# Antibody mutations at the interface with Clostridium YukD

Target, the WXG100 protein secretion system protein YukD: MNIRVTLDISTYKKGIIDIEVNVDQIIDECLRIVDENLNLNLKLKEINYCKSKRENRIISNYGSFKENNIYTGDILEFI

Starting antibody Fv: VH: QITLKESGPTLVKPTQTLTLTCTFSGFSLSTSSVRASWIRQPPGKALEWLASIYSSDRKYYNPSLKSRLTVTKDTSKNQVVLTMTNMDPVDTATYYCARLTSAYFDYWGQGTLVTVSS VL: DIQMTQSPSSLSTSVGDRVTITCRASQDIFSFLAWYQQKPGKAPKLLIYDATKLQSGVASRFSGSGSGTDFTFTISSLQPEDVATYFCQQGLIYPLTFGQGTKLEIK

Backbone model:
Amino acid sequence: MNIRVTLDISTYKKGIIDIEVNVDQIIDECLRIVDENLNLNLKLKEINYCKSKRENRIISNYGSFKENNIYTGDILEFI
Amino acid sequence: QITLKESGPTLVKPTQTLTLTCTFSGFSLSTSSVRASWIRQPPGKALEWLASIYSSDRKYYNPSLKSRLTVTKDTSKNQVVLTMTNMDPVDTATYYCARLTSAYFDYWGQGTLVTVSS
Amino acid sequence: DIQMTQSPSSLSTSVGDRVTITCRASQDIFSFLAWYQQKPGKAPKLLIYDATKLQSGVASRFSGSGSGTDFTFTISSLQPEDVATYFCQQGLIYPLTFGQGTKLEIK
Repeated sequence: MNIRVTLDISTYKKGIIDIEVNVDQIIDECLRIVDENLNLNLKLKEINYCKSKRENRIISNYGSFKENNIYTGDILEFI
Repeated sequence: QITLKESGPTLVKPTQTLTLTCTFSGFSLSTSSVRASWIRQPPGKALEWLASIYSSDRKYYNPSLKSRLTVTKDTSKNQVVLTMTNMDPVDTATYYCARLTSAYFDYWGQGTLVTVSS
Repeated sequence: DIQMTQSPSSLSTSVGDRVTITCRASQDIFSFLAWYQQKPGKAPKLLIYDATKLQSGVASRFSGSGSGTDFTFTISSLQPEDVATYFCQQGLIYPLTFGQGTKLEIK
């Protein structure tokens, strides 16, 4: 199942990006792909978790969107 | 039924390289959310996470051991392989493979005791 | 790295008693904590995940609570088969780390 979510990387001054991903995708791997494709030069080893704005809770980047109950319309704020 | 089984040598001499294989049954390593891990436990001591490998081939290593560890997978054989170089008697432990789901280890192999001695 | 400190190191109590084991993280791990049971010569078994959630097939006498840095594992009424070592584990940040364990025995 594919979902559409927003990656908010504004804490690192790299903007806000809308993406389409499979729910089984690992969030960390998704962030890495975005970093590589957009050449954002993120310090990925320092970005371990994000916040779901819809759920108002902390999400591990090392789990999948499905495992973290993240679906279309959510905004993930990387912190 | 989901099972994991470790295989490899049970006795290794100091300085030698340890190679352990984990064979998975009841699920496929090619599934995009699947993550395999290696954990060890010296006799009577705490568990120590060694490495994880993701279906995407993304790898994570314990930084205290990173120079000595390599983890690889062979999805056609449904296997994950750990290589650990320059073994020392302090590395004597039971070595487990486990499935990492979300952030936790929900299925474990039975473990294999590896003794490092002359 | 996040250090996980358990207390007590060992505990001896009677069948039917309430058992409480604590785990402290060296920094905020929110609710990213698991508890495992390990019997002698066996692999660990996952009991509790996300600090409070019971793994499928695990008896309801086991429970977990806490968030942030302080976590508690409870057995509401100790059974003879609960003799084991119990470990906590943080799942927020690599390297994934475990507590030193609490050995539970029956008097």

Antibody residues carry the prefix H: (heavy) or L: (light) and are numbered sequentially along each chain. Unprefixed residues belong to the target. All structures and effects on binding described here come from computation, not experiment.

The heavy chain faces a largely acidic surface, comprising loop residues D24 and E67 and a helix bearing D28, E29 and the basic R32. It also covers the nonpolar loop residue I26. The light chain lies against N48 and the strand residues Y49, I58, I59 and S60. Both chains meet Y62.

## Trial 1: H:R58->Y

Tyrosine at this CDR-H2 position raises predicted affinity over the starting design and is kept. The arginine forms a salt bridge with D28 and touches E29, but sits near the like-charged R32. Tyrosine rests against R32 without that repulsion, which may help. Neighbouring contacts also shift: H:S32 and H:Y54 gain hydrogen bonds to the D24 backbone and D28 respectively, while H:R35 loses its E67 salt bridge and H:Y60 leaves D28 and Y62.

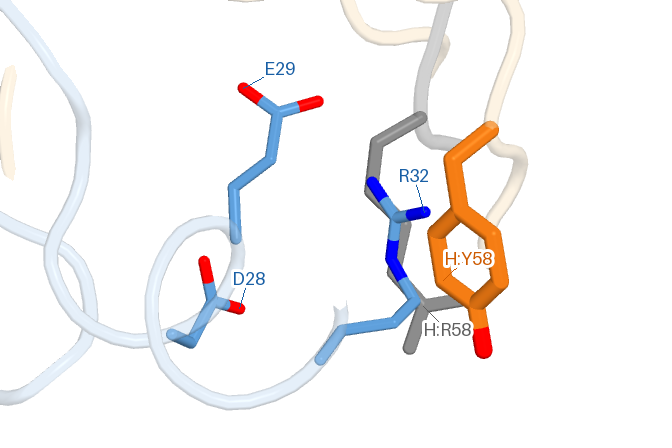
H:R58->Y is shown with the old side chain gray, the new one orange, and target residues D28, E29 and R32 blue. Here and below, any dashes link polar atoms that lie close in one sampled model; a bond that most other predictions lack is treated as absent in the text.

## Trial 2: H:S56->E + L:F30->L + L:Y94->L

Predicted affinity falls sharply, and the set is discarded. Beforehand, H:S56 hydrogen-bonds to E29, L:F30 lies against Y49 and I58, and L:Y94 meets Y62. The variant cannot be placed reliably on the target. Glutamate could repel E29, and the leucines could cover less surface than the rings they replace.

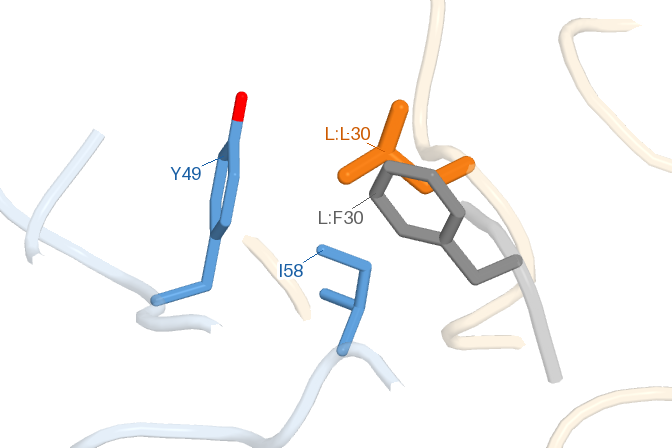
L:F30->L is shown beside Y49 and I58.

## Trial 3: H:S102->A

Alanine in CDR-H3 lowers predicted affinity, so serine stays. The serine only grazes Y62, G63 and E67. The alanine's backbone hydrogen-bonds to E67, and H:Y60 regains D28 and Y62. These apparent gains do not explain the decline.

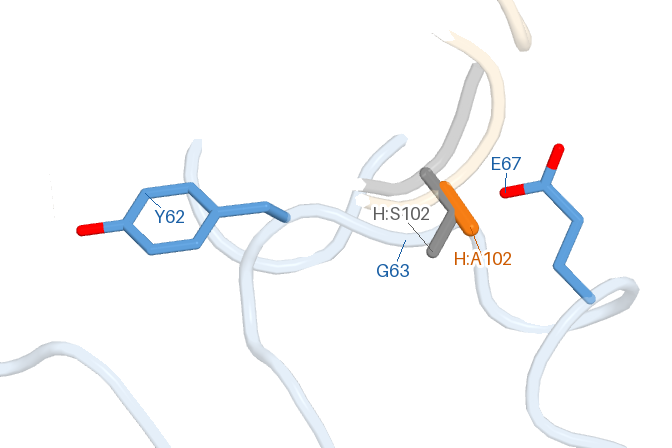
H:S102->A appears with Y62, G63 and E67.

## Trial 4: H:S33->V + L:F30->V + L:F32->L + L:G91->W

These mutations cause a large fall in predicted affinity and are dropped. In the best design so far, H:S33 touches D24, the CDR-L1 phenylalanines cover Y49 and I58 through S60, and L:G91 skims S60 and Y62. No dependable complex emerges for the variant. Smaller CDR-L1 residues may weaken packing, while tryptophan may not fit where glycine sits.

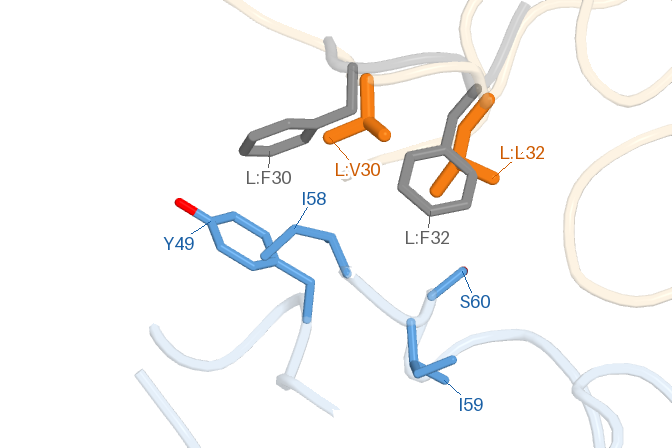
L:F32->L + L:F30->V are overlaid on the earlier design's pose near Y49, I58, I59 and S60.

## Trial 5: H:Y58->R + H:S102->G + L:F30->Q

Predicted affinity falls steeply, and none of these is retained. The mutations remove the rings that meet R32, Y49 and I58, and place a flexible glycine in CDR-H3. Polar glutamine may suit I58 poorly, but the variant's binding geometry is uncertain and the effects cannot be separated.

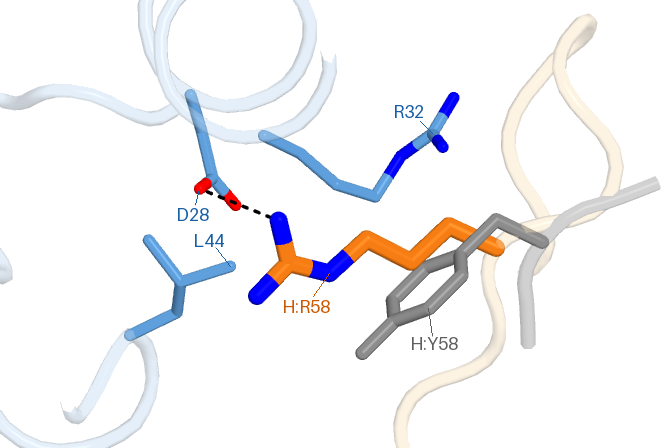
H:Y58->R is drawn with D28, R32 and L44.

## Trial 6: H:S32->K + H:S56->Q + L:L92->I

This combination lowers predicted affinity and is set aside. H:K32 loses the serine's hydrogen bond to the D24 backbone and only brushes N22 and D24. H:Q56 touches E29 without the former hydrogen bond, while L:I92 keeps Y49 and adds S60. Elsewhere, H:R35 recovers its salt bridge and H:Y60 replaces H:Y54 at D28. Losing the short serines' hydrogen bonds may outweigh the gains.

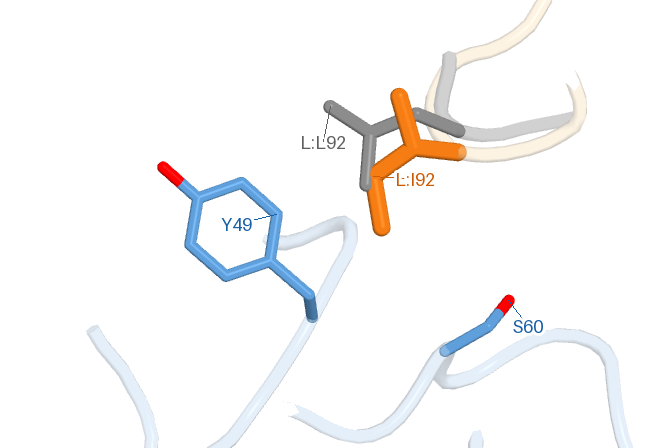
L:L92->I is shown next to Y49 and S60.

## Trial 7: H:S56->R + H:Y58->E + L:F32->H

Predicted affinity falls, leaving the best design so far unchanged. H:R56 reaches Q25 and E29 but lacks the serine's hydrogen bond. H:E58 forms a salt bridge with R32, at the possible cost of repulsion from D28 and E29. L:H32 hydrogen-bonds to the I58 backbone and keeps I59, but gives up the phenylalanine's broader packing. The hydrogen bonds from H:S32 and H:Y54 also disappear, while H:R35 and H:Y60 recover their starting partners.

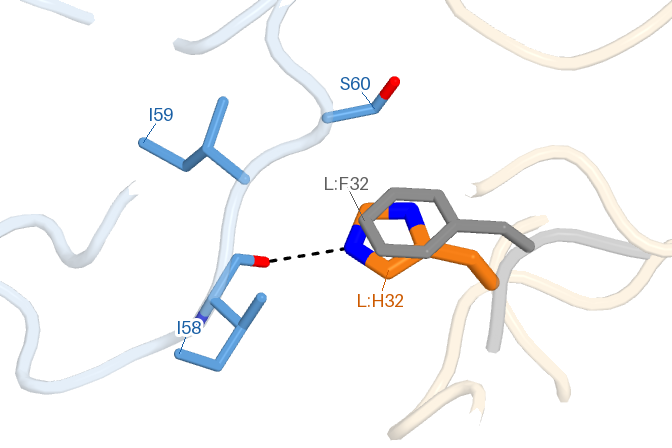
L:F32->H appears alongside I58, I59 and S60.

## Trial 8: H:S102->T + L:F32->I + L:G91->H + L:L92->Y

A large fall in predicted affinity rules this set out. Before mutation, L:F32 covers I58 through S60 and L:L92 meets Y49, while H:S102 and L:G91 make only glancing contact. The new interface is too uncertain to describe. Removing a CDR-L1 ring while enlarging CDR-L3 may spoil the fit against the strands.

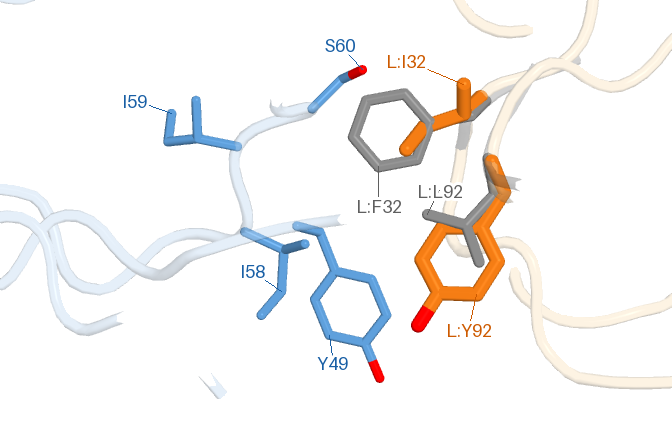
L:L92->Y + L:F32->I are superimposed on the earlier design's pose beside Y49, I58, I59 and S60.

## Trial 9: H:A103->R

Predicted affinity falls sharply with this single CDR-H3 mutation, so alanine remains. The alanine lies just within reach of Y62, and the arginine variant has no well-defined position on the target. A long, charged side chain probably cannot be accommodated here, despite the site's acidic residues.

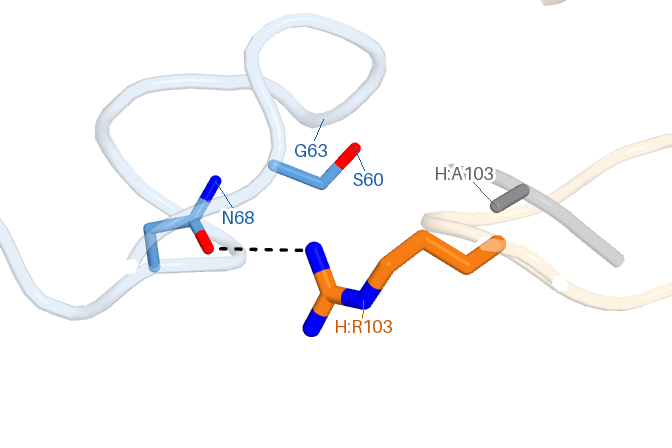
H:A103->R is drawn with S60, G63 and N68.

## Trial 10: H:S32->R + H:R35->G + H:S102->G + L:Y94->V

Together these lower predicted affinity and are not kept. In CDR-H1, H:R32 touches D24 without the serine's hydrogen bond, and H:G35 gives up both I26 and the hydrogen bond to the Y62 backbone. H:G102 gains a backbone hydrogen bond to E67, L:V94 still meets Y62, and H:Y58 replaces H:Y54 at D28. Losing H:R35 is a plausible cause, though it is not tested alone.

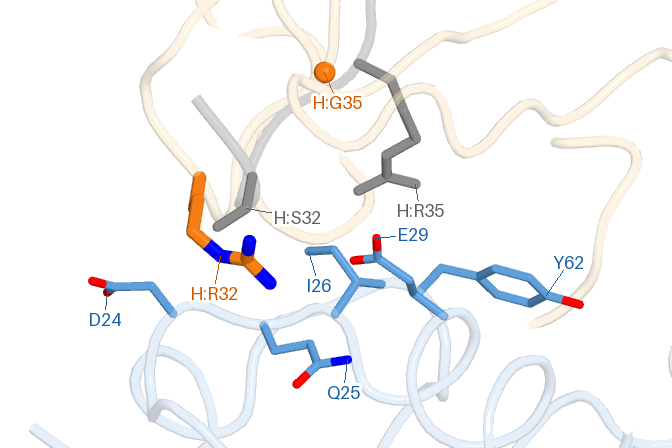
H:S32->R + H:R35->G are shown with D24, Q25, I26, E29 and Y62.

## Trial 11: L:I93->V

Predicted affinity rises, and valine is carried forward. This CDR-L3 side chain loses a methylene group but remains branched and nonpolar. Both residues rest against N48, so the contacts offer no explanation for the gain.

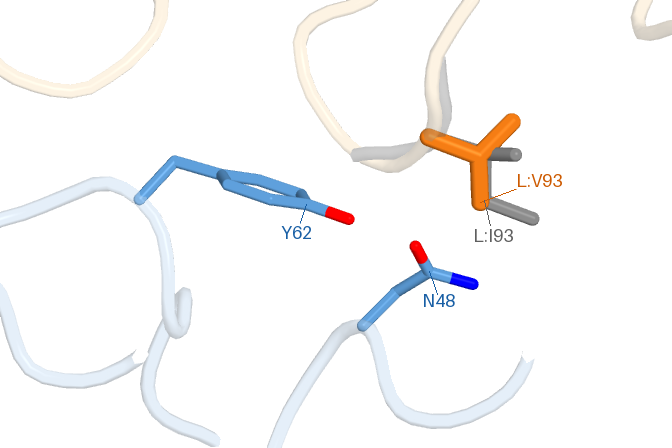
L:I93->V appears with N48 and Y62.

## Trial 12: H:S102->P

Proline in CDR-H3 lowers predicted affinity and is not adopted here. Of the serine's faint contacts with Y62, G63 and E67, only the last remains. H:S32 and H:Y54 lose their hydrogen bonds, while H:R35 regains E67 and H:Y60 regains D28 and Y62. This exchange points to no clear cause.

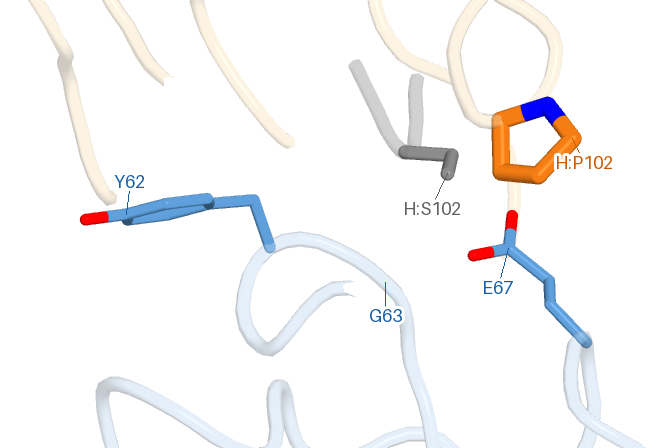
H:S102->P is shown near Y62, G63 and E67.

## Trial 13: H:S55->Y + H:K59->R + H:S102->P + L:S31->N

With this set, predicted affinity rises, and all four mutations are retained. H:S55 in CDR-H2 has no stable contact, whereas the longer tyrosine hydrogen-bonds to the D24 backbone and lies against I26. H:P102 now sits against G63 and E67. Positions H:59 and L:31 have no lasting target contact before or after, and the surrounding contacts shift as in trial 12. Since proline alone is unfavourable, tyrosine is the likeliest contributor.

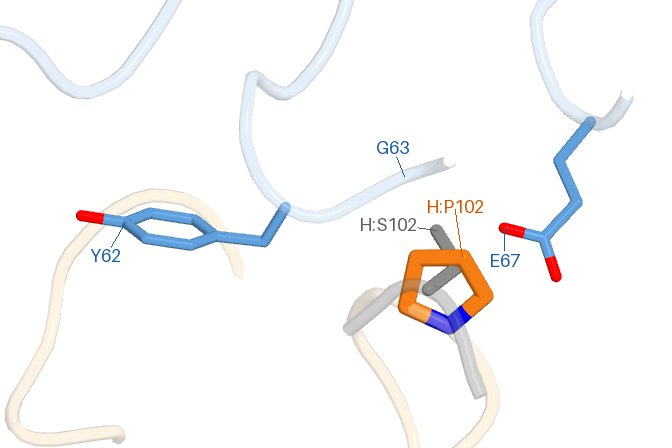
H:S102->P is drawn beside Y62, G63 and E67.

## Trial 14: H:T31->S + H:Y58->R + L:F30->Y

Predicted affinity rises, making this the best design so far. L:Y30 preserves the aromatic contact with Y49 and I58, and neither residue at H:31 steadily engages the target. H:R58 keeps E29 but trades the tyrosine's packing and hydrogen bond with R32 for a close like charge. H:Y60 also loses its hydrogen bond to D28. These contacts do not account for the gain, and no single mutation can be credited.

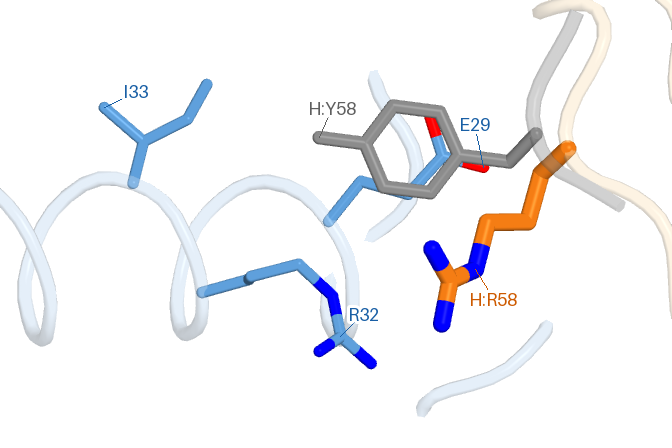
H:Y58->R is shown with E29, R32 and I33.

## Trial 15: H:Y55->S

Restoring serine makes predicted affinity fall steeply, so tyrosine stays. The hydrogen bond to the D24 backbone and the I26 contact both vanish. H:Y54 also leaves Y62, H:R58 leaves E29 and H:P102 leaves E67, although H:Y60 regains D28. This reversion isolates H:Y55 as important in this design and suggests that it steadies neighbouring contacts.

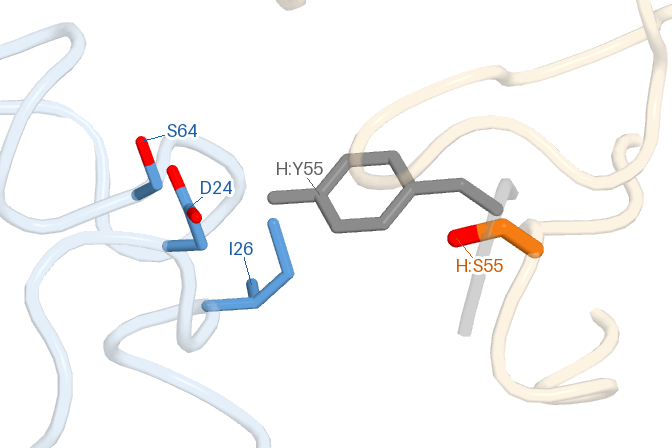
H:Y55->S appears with D24, I26 and S64.

## The final design and what the predictions favor

The best design overall, from trial 14: VH: QITLKESGPTLVKPTQTLTLTCTFSGFSLSSSSVRASWIRQPPGKALEWLASIYYSDRRYYNPSLKSRLTVTKDTSKNQVVLTMTNMDPVDTATYYCARLTPAYFDYWGQGTLVTVSS VL: DIQMTQSPSSLSTSVGDRVTITCRASQDIYNFLAWYQQKPGKAPKLLIYDATKLQSGVASRFSGSGSGTDFTFTISSLQPEDVATYFCQQGLVYPLTFGQGTKLEIK

Its predicted affinity is far above that of the start, and its interface is modelled with confidence. It carries H:T31->S + H:S55->Y + H:K59->R + H:S102->P + L:F30->Y + L:S31->N + L:I93->V.

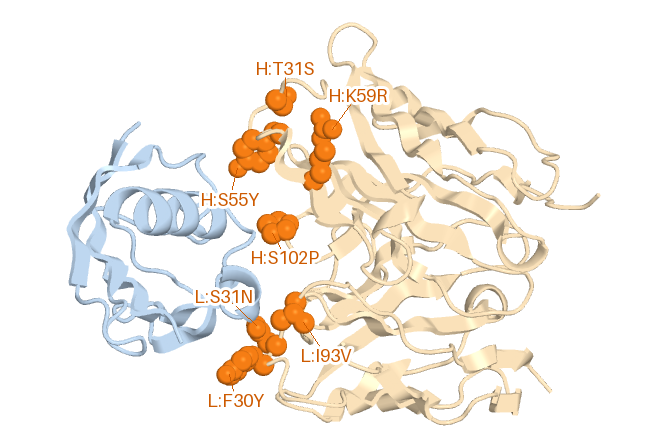
The final complex shows the target pale blue and the antibody pale orange, with side chains that differ from the start as orange spheres.

The predictions favor aromatic packing combined with well-placed hydrogen bonds. The clearest case is tyrosine at H:55, which reaches both I26 and the D24 backbone. Serines at H:32 and H:56 bond to D24 and E29, H:R35 links E67 and the Y62 backbone, and H:Y54, H:Y60 and L:Y94 surround Y62. The strands appear to prefer large aromatic residues at L:30 and L:32 beside a compact L:G91, although this evidence comes from combined mutations. Valine is favored over isoleucine at L:93.

Other choices depend on context. Both tyrosine and arginine at H:58 occur in improved designs, and proline at H:102 is retained only alongside other mutations. The predictions argue against serine at H:55 and arginine at H:103. More tentatively, they discourage long side chains at H:32 and H:56, glutamate at H:58, removal of H:R35, bulk at L:91, and smaller replacements for the light chain's aromatic contacts.